Mutating a minibinder against an AsnC/Lrp ligand binding domain

The starting design is a 66-residue minibinder that lays its first helix across the target and pairs its first strand with a target strand, backbone to backbone. The target is a transcription regulator AsnC/Lrp ligand binding domain-containing protein from a marine sediment metagenome.

Target sequence: MEKVYVLLKVEVGSEREVLNALDEIPDIKESYQIHGIYDIIIRVEAETLQEFKDVVYKRIKNIDKIRSTLTMICLKEGDVQVGV

Starting binder sequence: MSEEDLQEINDLLEEAKENAKRPGEAEKSLKKVGKILKKYYPDGKALEVFFDDGDKKDYYRVPLKN

Predicted starting complex, target first:
């Protein structure tokens, strides 16, 4: 099980709408509003990094009102790098 | 993760993004993010970060140290 954090910049005033949409994605285990350049941080669990990239991340990007993303992946020894 | 750590991570990521065009400077901020993450993921060996601002994408990989 791979652990990924995604930070989201959303359109002003759309934070609740985006959070509600994120709740429909079962792979997202935690979501928080934060202050700063990014508005929301989410924790995602996926069986593989490829599943994250091909399935989960695309579902996130389909949510309207998301303007930009930052993805953080904490790699363990021996993990293969997976680009977005 | 504590609210203080989440906020500090967000501040450090903002700093890294502001320094993206300066060699090595973004990585300094990302290494600090990695130290915070090490408290929660002690088995972590590296942090991989992808920025996606629509038409610009940046990639970084920094080691996680004890």
């Amino acid at each position: 099980m791979e652990k990924v954090y995604v930070l989201l910049k959303v359109e002003v005033g759309s934070e609740r709408e985006v959070l509600n949409a994120l709740d429909e994605i079962p792979d997202i285990k935690e979501s928080y509003q934060i202050h700063g350049i990014y508005d929301i941080i989410i924790r995602v669990e996926a069986e593989t990094l490829q599943e994250f990239k091909d399935v989960v991340y695309k579902r996130i990007k389909n949510i309207d009102k998301i303007r930009s993303t930052l993805t953080m992946i904490c790699l363990k020894e021996g993990d293969v790098q997976v680009g977005v | 993760m504590s609210e203080e750590d989440l906020q500090e991570i967000n501040d450090l990521l903002e700093e890294a993004k502001e320094n993206a065009k300066r060699p090595g400077e973004a990585e300094k901020s990302l290494k600090k993010v990695g130290k915070i993450l090490k408290k929660y993921y002690p088995d972590g060996k590296a942090l991989e970060v992808f920025f996606d601002d629509g038409d610009k994408k940046d990639y970084y990989r920094v080691p996680l140290k004890n």

Every structure and every effect on binding here is a computational prediction, not a measurement. Mutations are always in the binder, and each variant is built on and compared with the baseline, the best design so far.

Does D43E/E48T reduce binding to the target? Yes, it is predicted to. Binder loop position 43 only grazes target K76 either way. On the first strand, threonine at 48 keeps the backbone hydrogen bond to target I73 but loses glutamate's packing against target L75. That may be the cost, though neither mutation is tested alone.

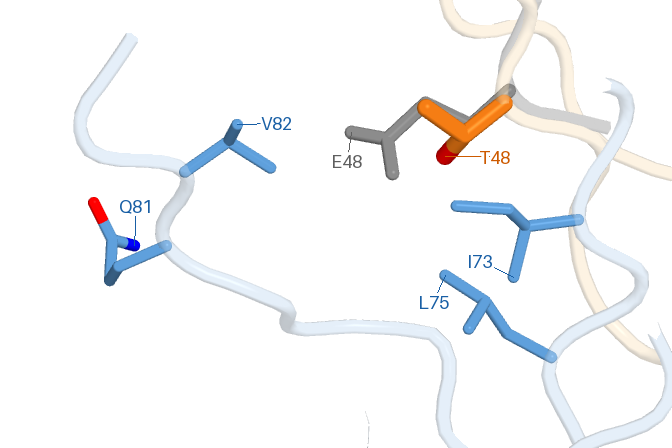
E48T beside target I73, L75, Q81 and V82, with the old side chain gray, the new one orange and target residues blue. Throughout, dashed lines are the polar contacts of just the one model drawn; only those that persist from model to model count as bonds in the text.

Does V49E/R61E give the target a stronger partner than the baseline? No, a far weaker one in the model. Binder V49 rests against target L70, while R61, on the second strand, skims target L75 and Q81. The variant cannot be placed reliably, so its contacts are unknown, but a charge in place of the greasy V49 is a plausible culprit.

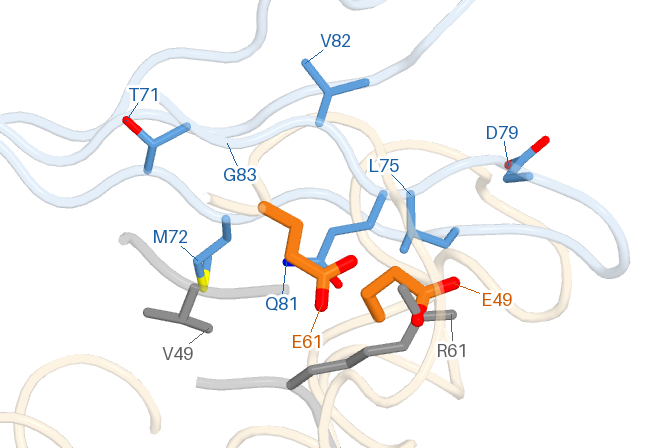
V49E/R61E laid onto the earlier design's pose, near target T71, M72, L75 and Q81.

Is Q7E a help, a hindrance, or neither for binding? Neither, really, by prediction. Glutamine on the first helix leans on target H35 and hydrogen bonds to its backbone. Glutamate makes no lasting contact, which suggests that this interaction is dispensable. The baseline stays.

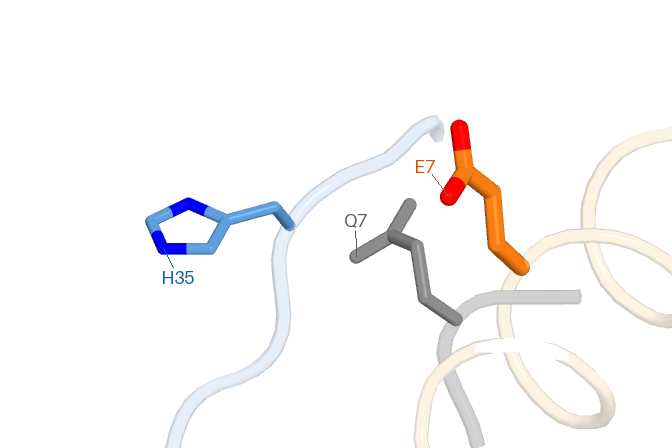
Q7E beside target H35.

Does V33W leave affinity intact? No, predicted affinity drops. Valine on the second helix hardly reaches target M72, whereas tryptophan presses on both M72 and L70, and binder L37 gains target Y5. However, binder L13 loses target L7 and M72, so the large ring may be displacing useful packing.

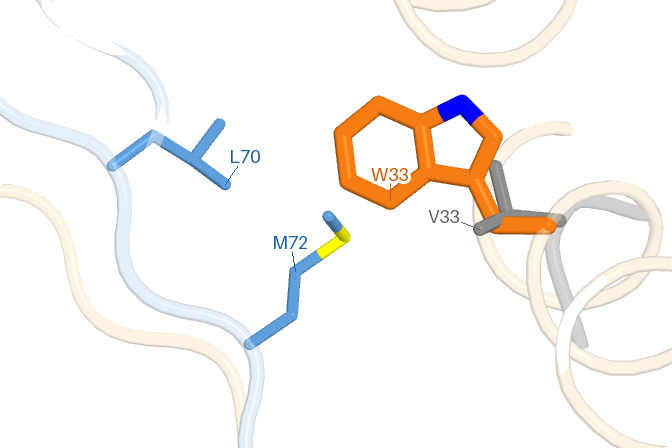
V33W beside target L70 and M72.

Does V33Y/D43L reduce binding? Yes, modelled binding falls. Tyrosine settles against target M72, and binder L13 again loses that residue. Leucine at 43 only brushes target L75 and K76. Crowding would fit both aromatics tried at 33, but removing the aspartate could also matter.

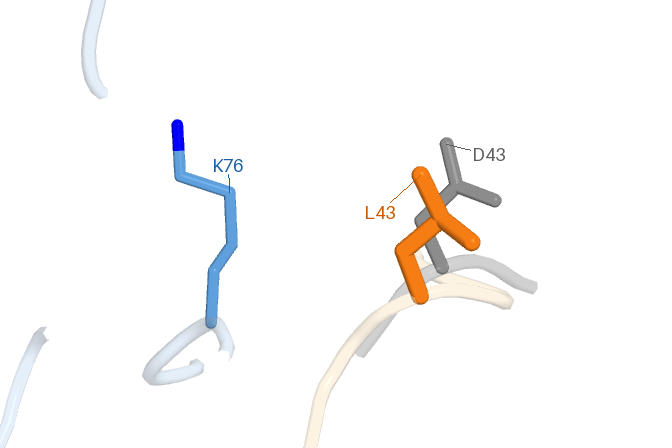
D43L beside target K76.

Does E3L give the target a stronger partner? Yes, a stronger one is predicted, and it becomes the baseline. Neither side chain, near the start of the first helix, holds a steady contact with the target. Further along, binder N10 gains packing on target Y38 and a hydrogen bond to its backbone, so the benefit may be indirect.

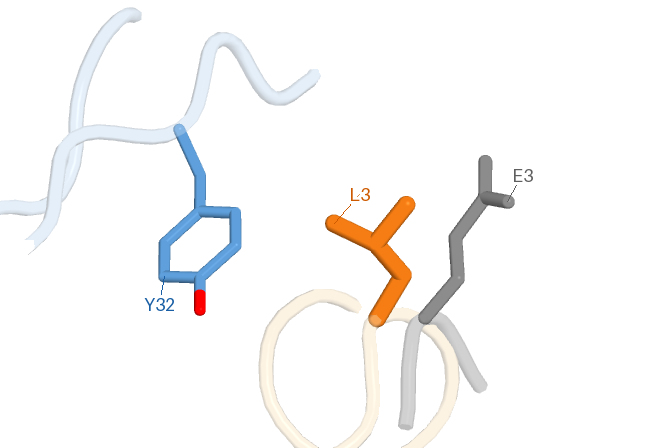
E3L beside target Y32.

What is the verdict on D43V: help, hindrance, or neither? A large hindrance to predicted binding. In this baseline the aspartate lies against target K76, where opposite charges suit each other, and valine loses the contact. Packing shifts elsewhere too: binder I9 leaves target M72, and binder Y41 trades target C74 for R43. The aspartate may help seat the whole loop.

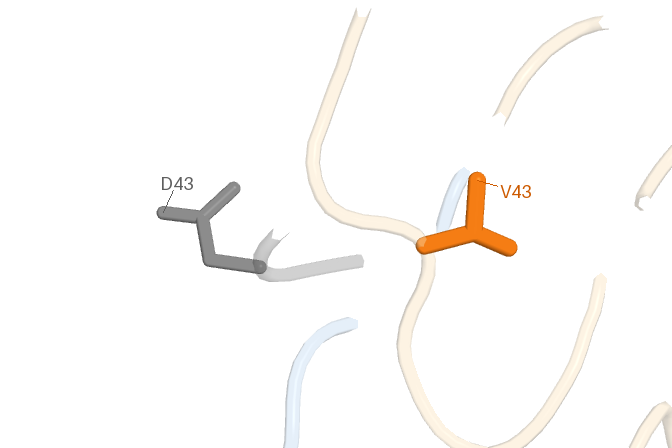
D43V, with the old binder laid onto the new pose and no target residue close enough to draw.

Does F51W leave affinity intact? No, computed affinity drops. Phenylalanine on the first strand lightly meets target Y38, T69 and L70. Tryptophan hydrogen bonds to that Y38 and packs against L70, so the contacts, which look richer, do not explain the decline.

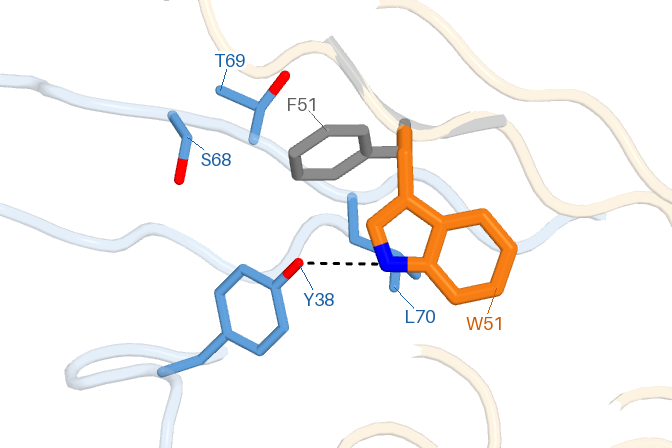
F51W among target Y38, S68, T69 and L70.

Does L6F reduce binding? No, predicted binding holds. Like leucine, the ring on the first helix sits against target Y32 and I41, and it also reaches target Y5. The extra bulk fits but brings no clear benefit, and it is not kept.

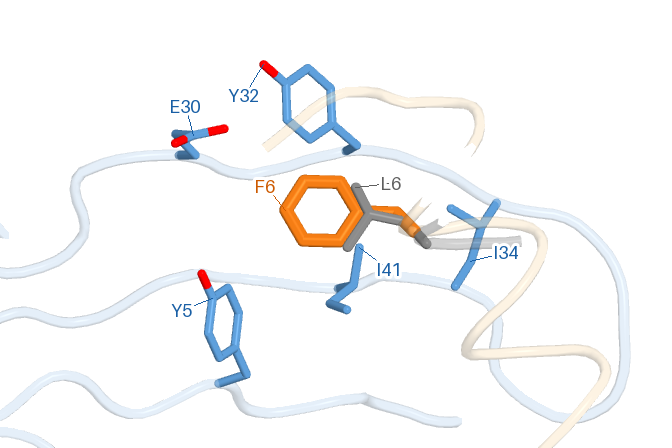
L6F near target Y5, Y32 and I41.

Does Q7K/E48A make a stronger partner? No, a weaker one is expected. Lysine loses the hydrogen bond to target H35's backbone, while alanine keeps the strand pairing and the packing on target L75 and V82. Binder N10 also loses its bond to target H35, and binder K17 and L47 lose target I37 and M72, respectively. These wider losses may matter, but cannot be assigned to either mutation.

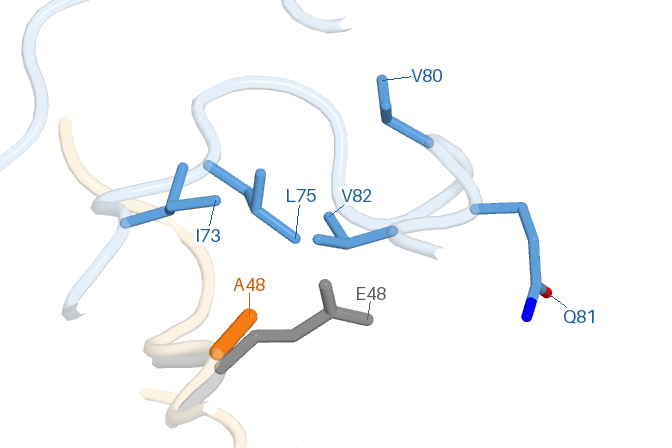
E48A near target I73, L75 and V82.

Does G44N/E48Q help, hinder, or do neither? Neither, as far as the model can tell. Where the loop glycine scarcely meets target C74 and L75, asparagine packs against them and hydrogen bonds to their backbone. Glutamine at 48 swaps packing on target V82 for a bond to its backbone. New hydrogen bonds may only repay the cost of shedding water, and the baseline stays.

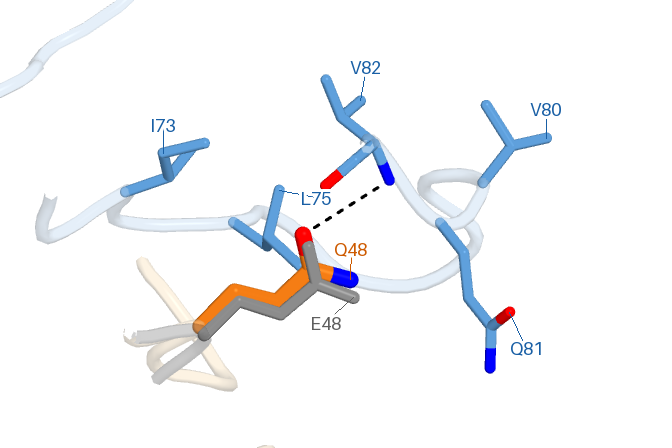
E48Q near target I73, L75 and V82.

Does L3M/V49L leave affinity intact? Yes, predicted affinity is intact. Methionine finds target Y32, where leucine has no steady partner. Leucine at 49 keeps target L70 and adds M72, but binder L47 loses that same M72. It looks like an even trade, and neither mutation is carried forward.

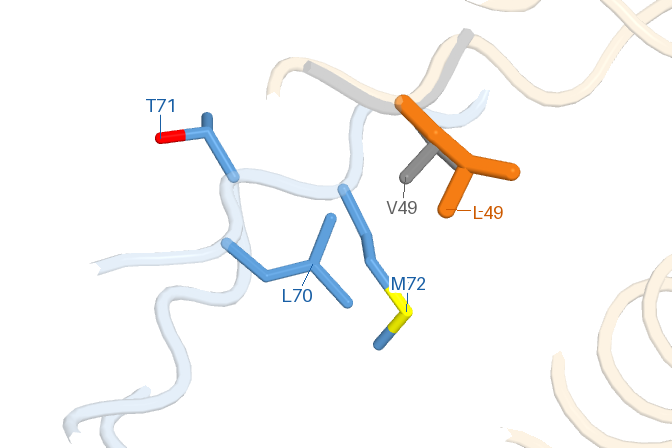
V49L beside target L70, T71 and M72.

Does L6A/A46Y reduce binding? No, it greatly increases predicted binding, and both mutations join E3L in the baseline. Alanine at 6 still contacts target Y32 and I41, while binder M1 gains backbone hydrogen bonds to target E30 and Y32 and packing on I41. Perhaps the smaller side chain lets the start of the binder settle closer.

On the first strand, tyrosine at 46 keeps the backbone pairing with target L75 and moves its packing from there to target G78. Binder Y41 loses its hydrogen bond to target Y5, evidently an affordable loss. Neither mutation is tested alone, so the credit belongs to the pair.

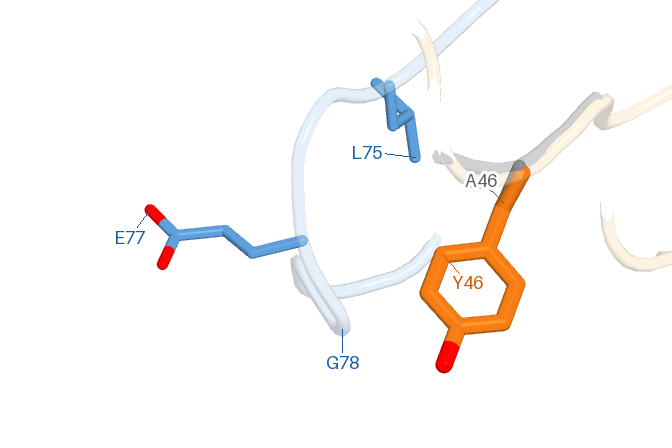
A46Y beside target L75, E77 and G78.

Does N10A/K17Y give the target a stronger partner? No, a much weaker one by prediction. Binder N10 nestles against target I34 and Y38 and hydrogen bonds to the backbone of H35 and Y38, whereas alanine just grazes target L7 and I34. Further along the helix, tyrosine loses lysine's contact with target I37.

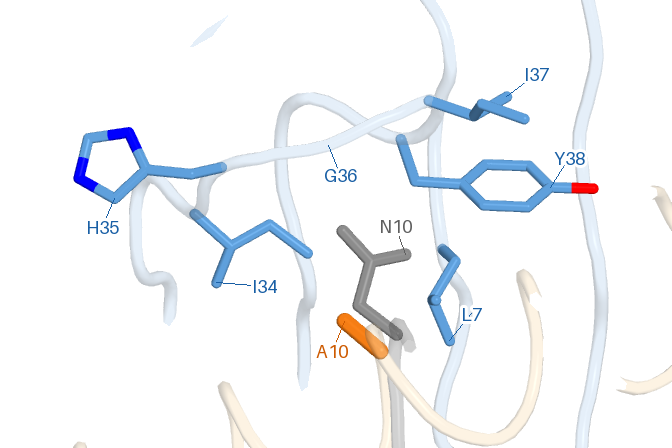
N10A beside target L7 and the loop from I34 to Y38.

Is N10A alone a help, a hindrance, or neither? A severe hindrance in the model, so the drop does not require K17Y. The same hydrogen bonds vanish, and new contacts from binder E14 to target G36 and I37 do not compensate. Asparagine's amide can both donate and accept hydrogen bonds, which probably suits this loop's backbone in a way a methyl group cannot.

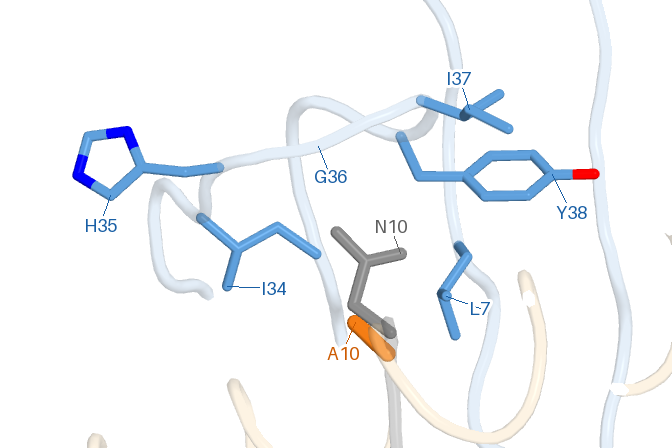
N10A with target L7, I34, H35, G36, I37 and Y38.

Does E18L leave affinity intact? Yes, computed affinity holds. This first-helix position has no stable contact with the target before or after. Binder Y59 loses target Q81 at no apparent cost, and the baseline is unchanged.

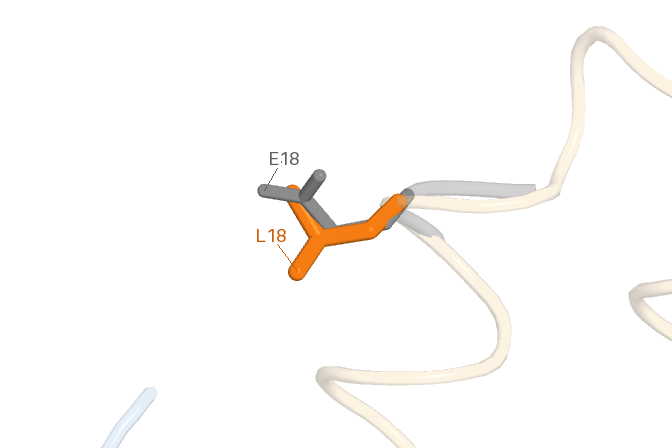
E18L, with no target residue close enough to draw.

Does K17Y/K45Y reduce binding? Yes, it is predicted to. Position 17 still rests on target I37, and position 45 keeps its backbone pairing with target L75 and its packing on K76, adding E77. The contacts do not explain the drop, though losing positive charge, including near the target's acidic E77, might contribute.

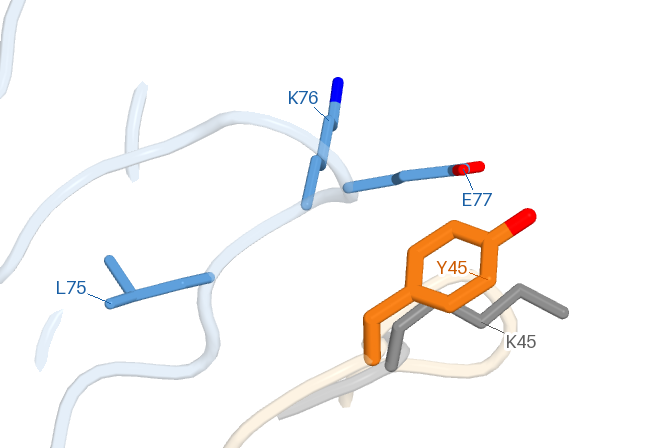
K45Y beside target L75, K76 and E77.

Does L13G make a stronger partner? No, predicted binding is far weaker. Leucine reaches from the first helix into a hydrophobic patch of target L7, Y38 and L70, while glycine retains only a faint contact with L70. Binder K17 also loses target I37. Glycine probably leaves a cavity and may loosen the helix as well.

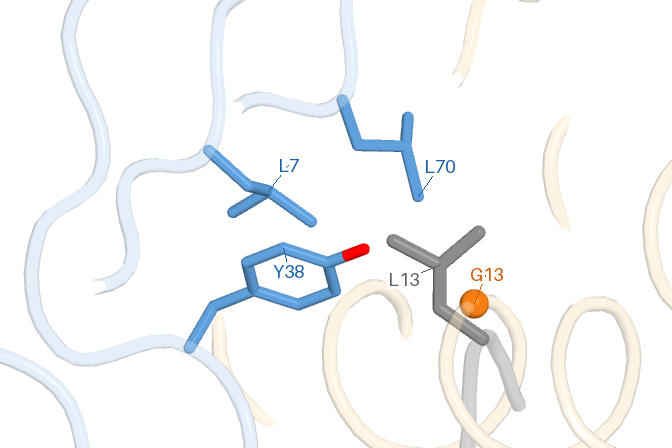
L13G beside target L7, Y38 and L70.

The best design overall is E3L/L6A/A46Y, predicted to bind far better than the start and with a confidently modelled interface.

Final binder sequence: MSLEDAQEINDLLEEAKENAKRPGEAEKSLKKVGKILKKYYPDGKYLEVFFDDGDKKDYYRVPLKN

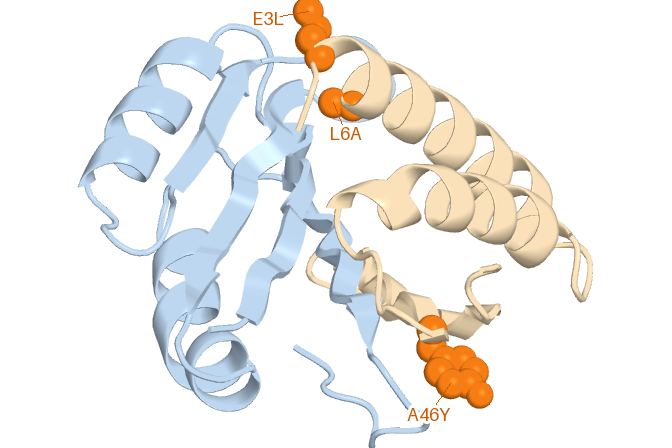
The final complex, with the target pale blue, the binder pale orange and the side chains that differ from the start as orange spheres.

The predictions favor a binder that holds this target with both a helix and a strand. On the helix, they favor asparagine at 10 to hydrogen bond with the backbone of target H35 and Y38, and leucine at 13 to fill the neighboring hydrophobic patch. The strand pairs with target T69, T71, I73 and L75, and a hydrophobic valine or leucine at binder position 49 covers target L70. A small alanine at 6 together with tyrosine at 46 is strongly favored, and leucine at 3 helps for less obvious reasons.

The predictions also favor keeping the binder's aspartate at 43 and, less certainly, its lysines at 17 and 45. They argue against stripping the side chain from 10 or 13, placing tryptophan at 33 or 51, and probably putting a charge at 49. Added contacts alone are a poor guide, since several variants gain them with no rise in predicted binding.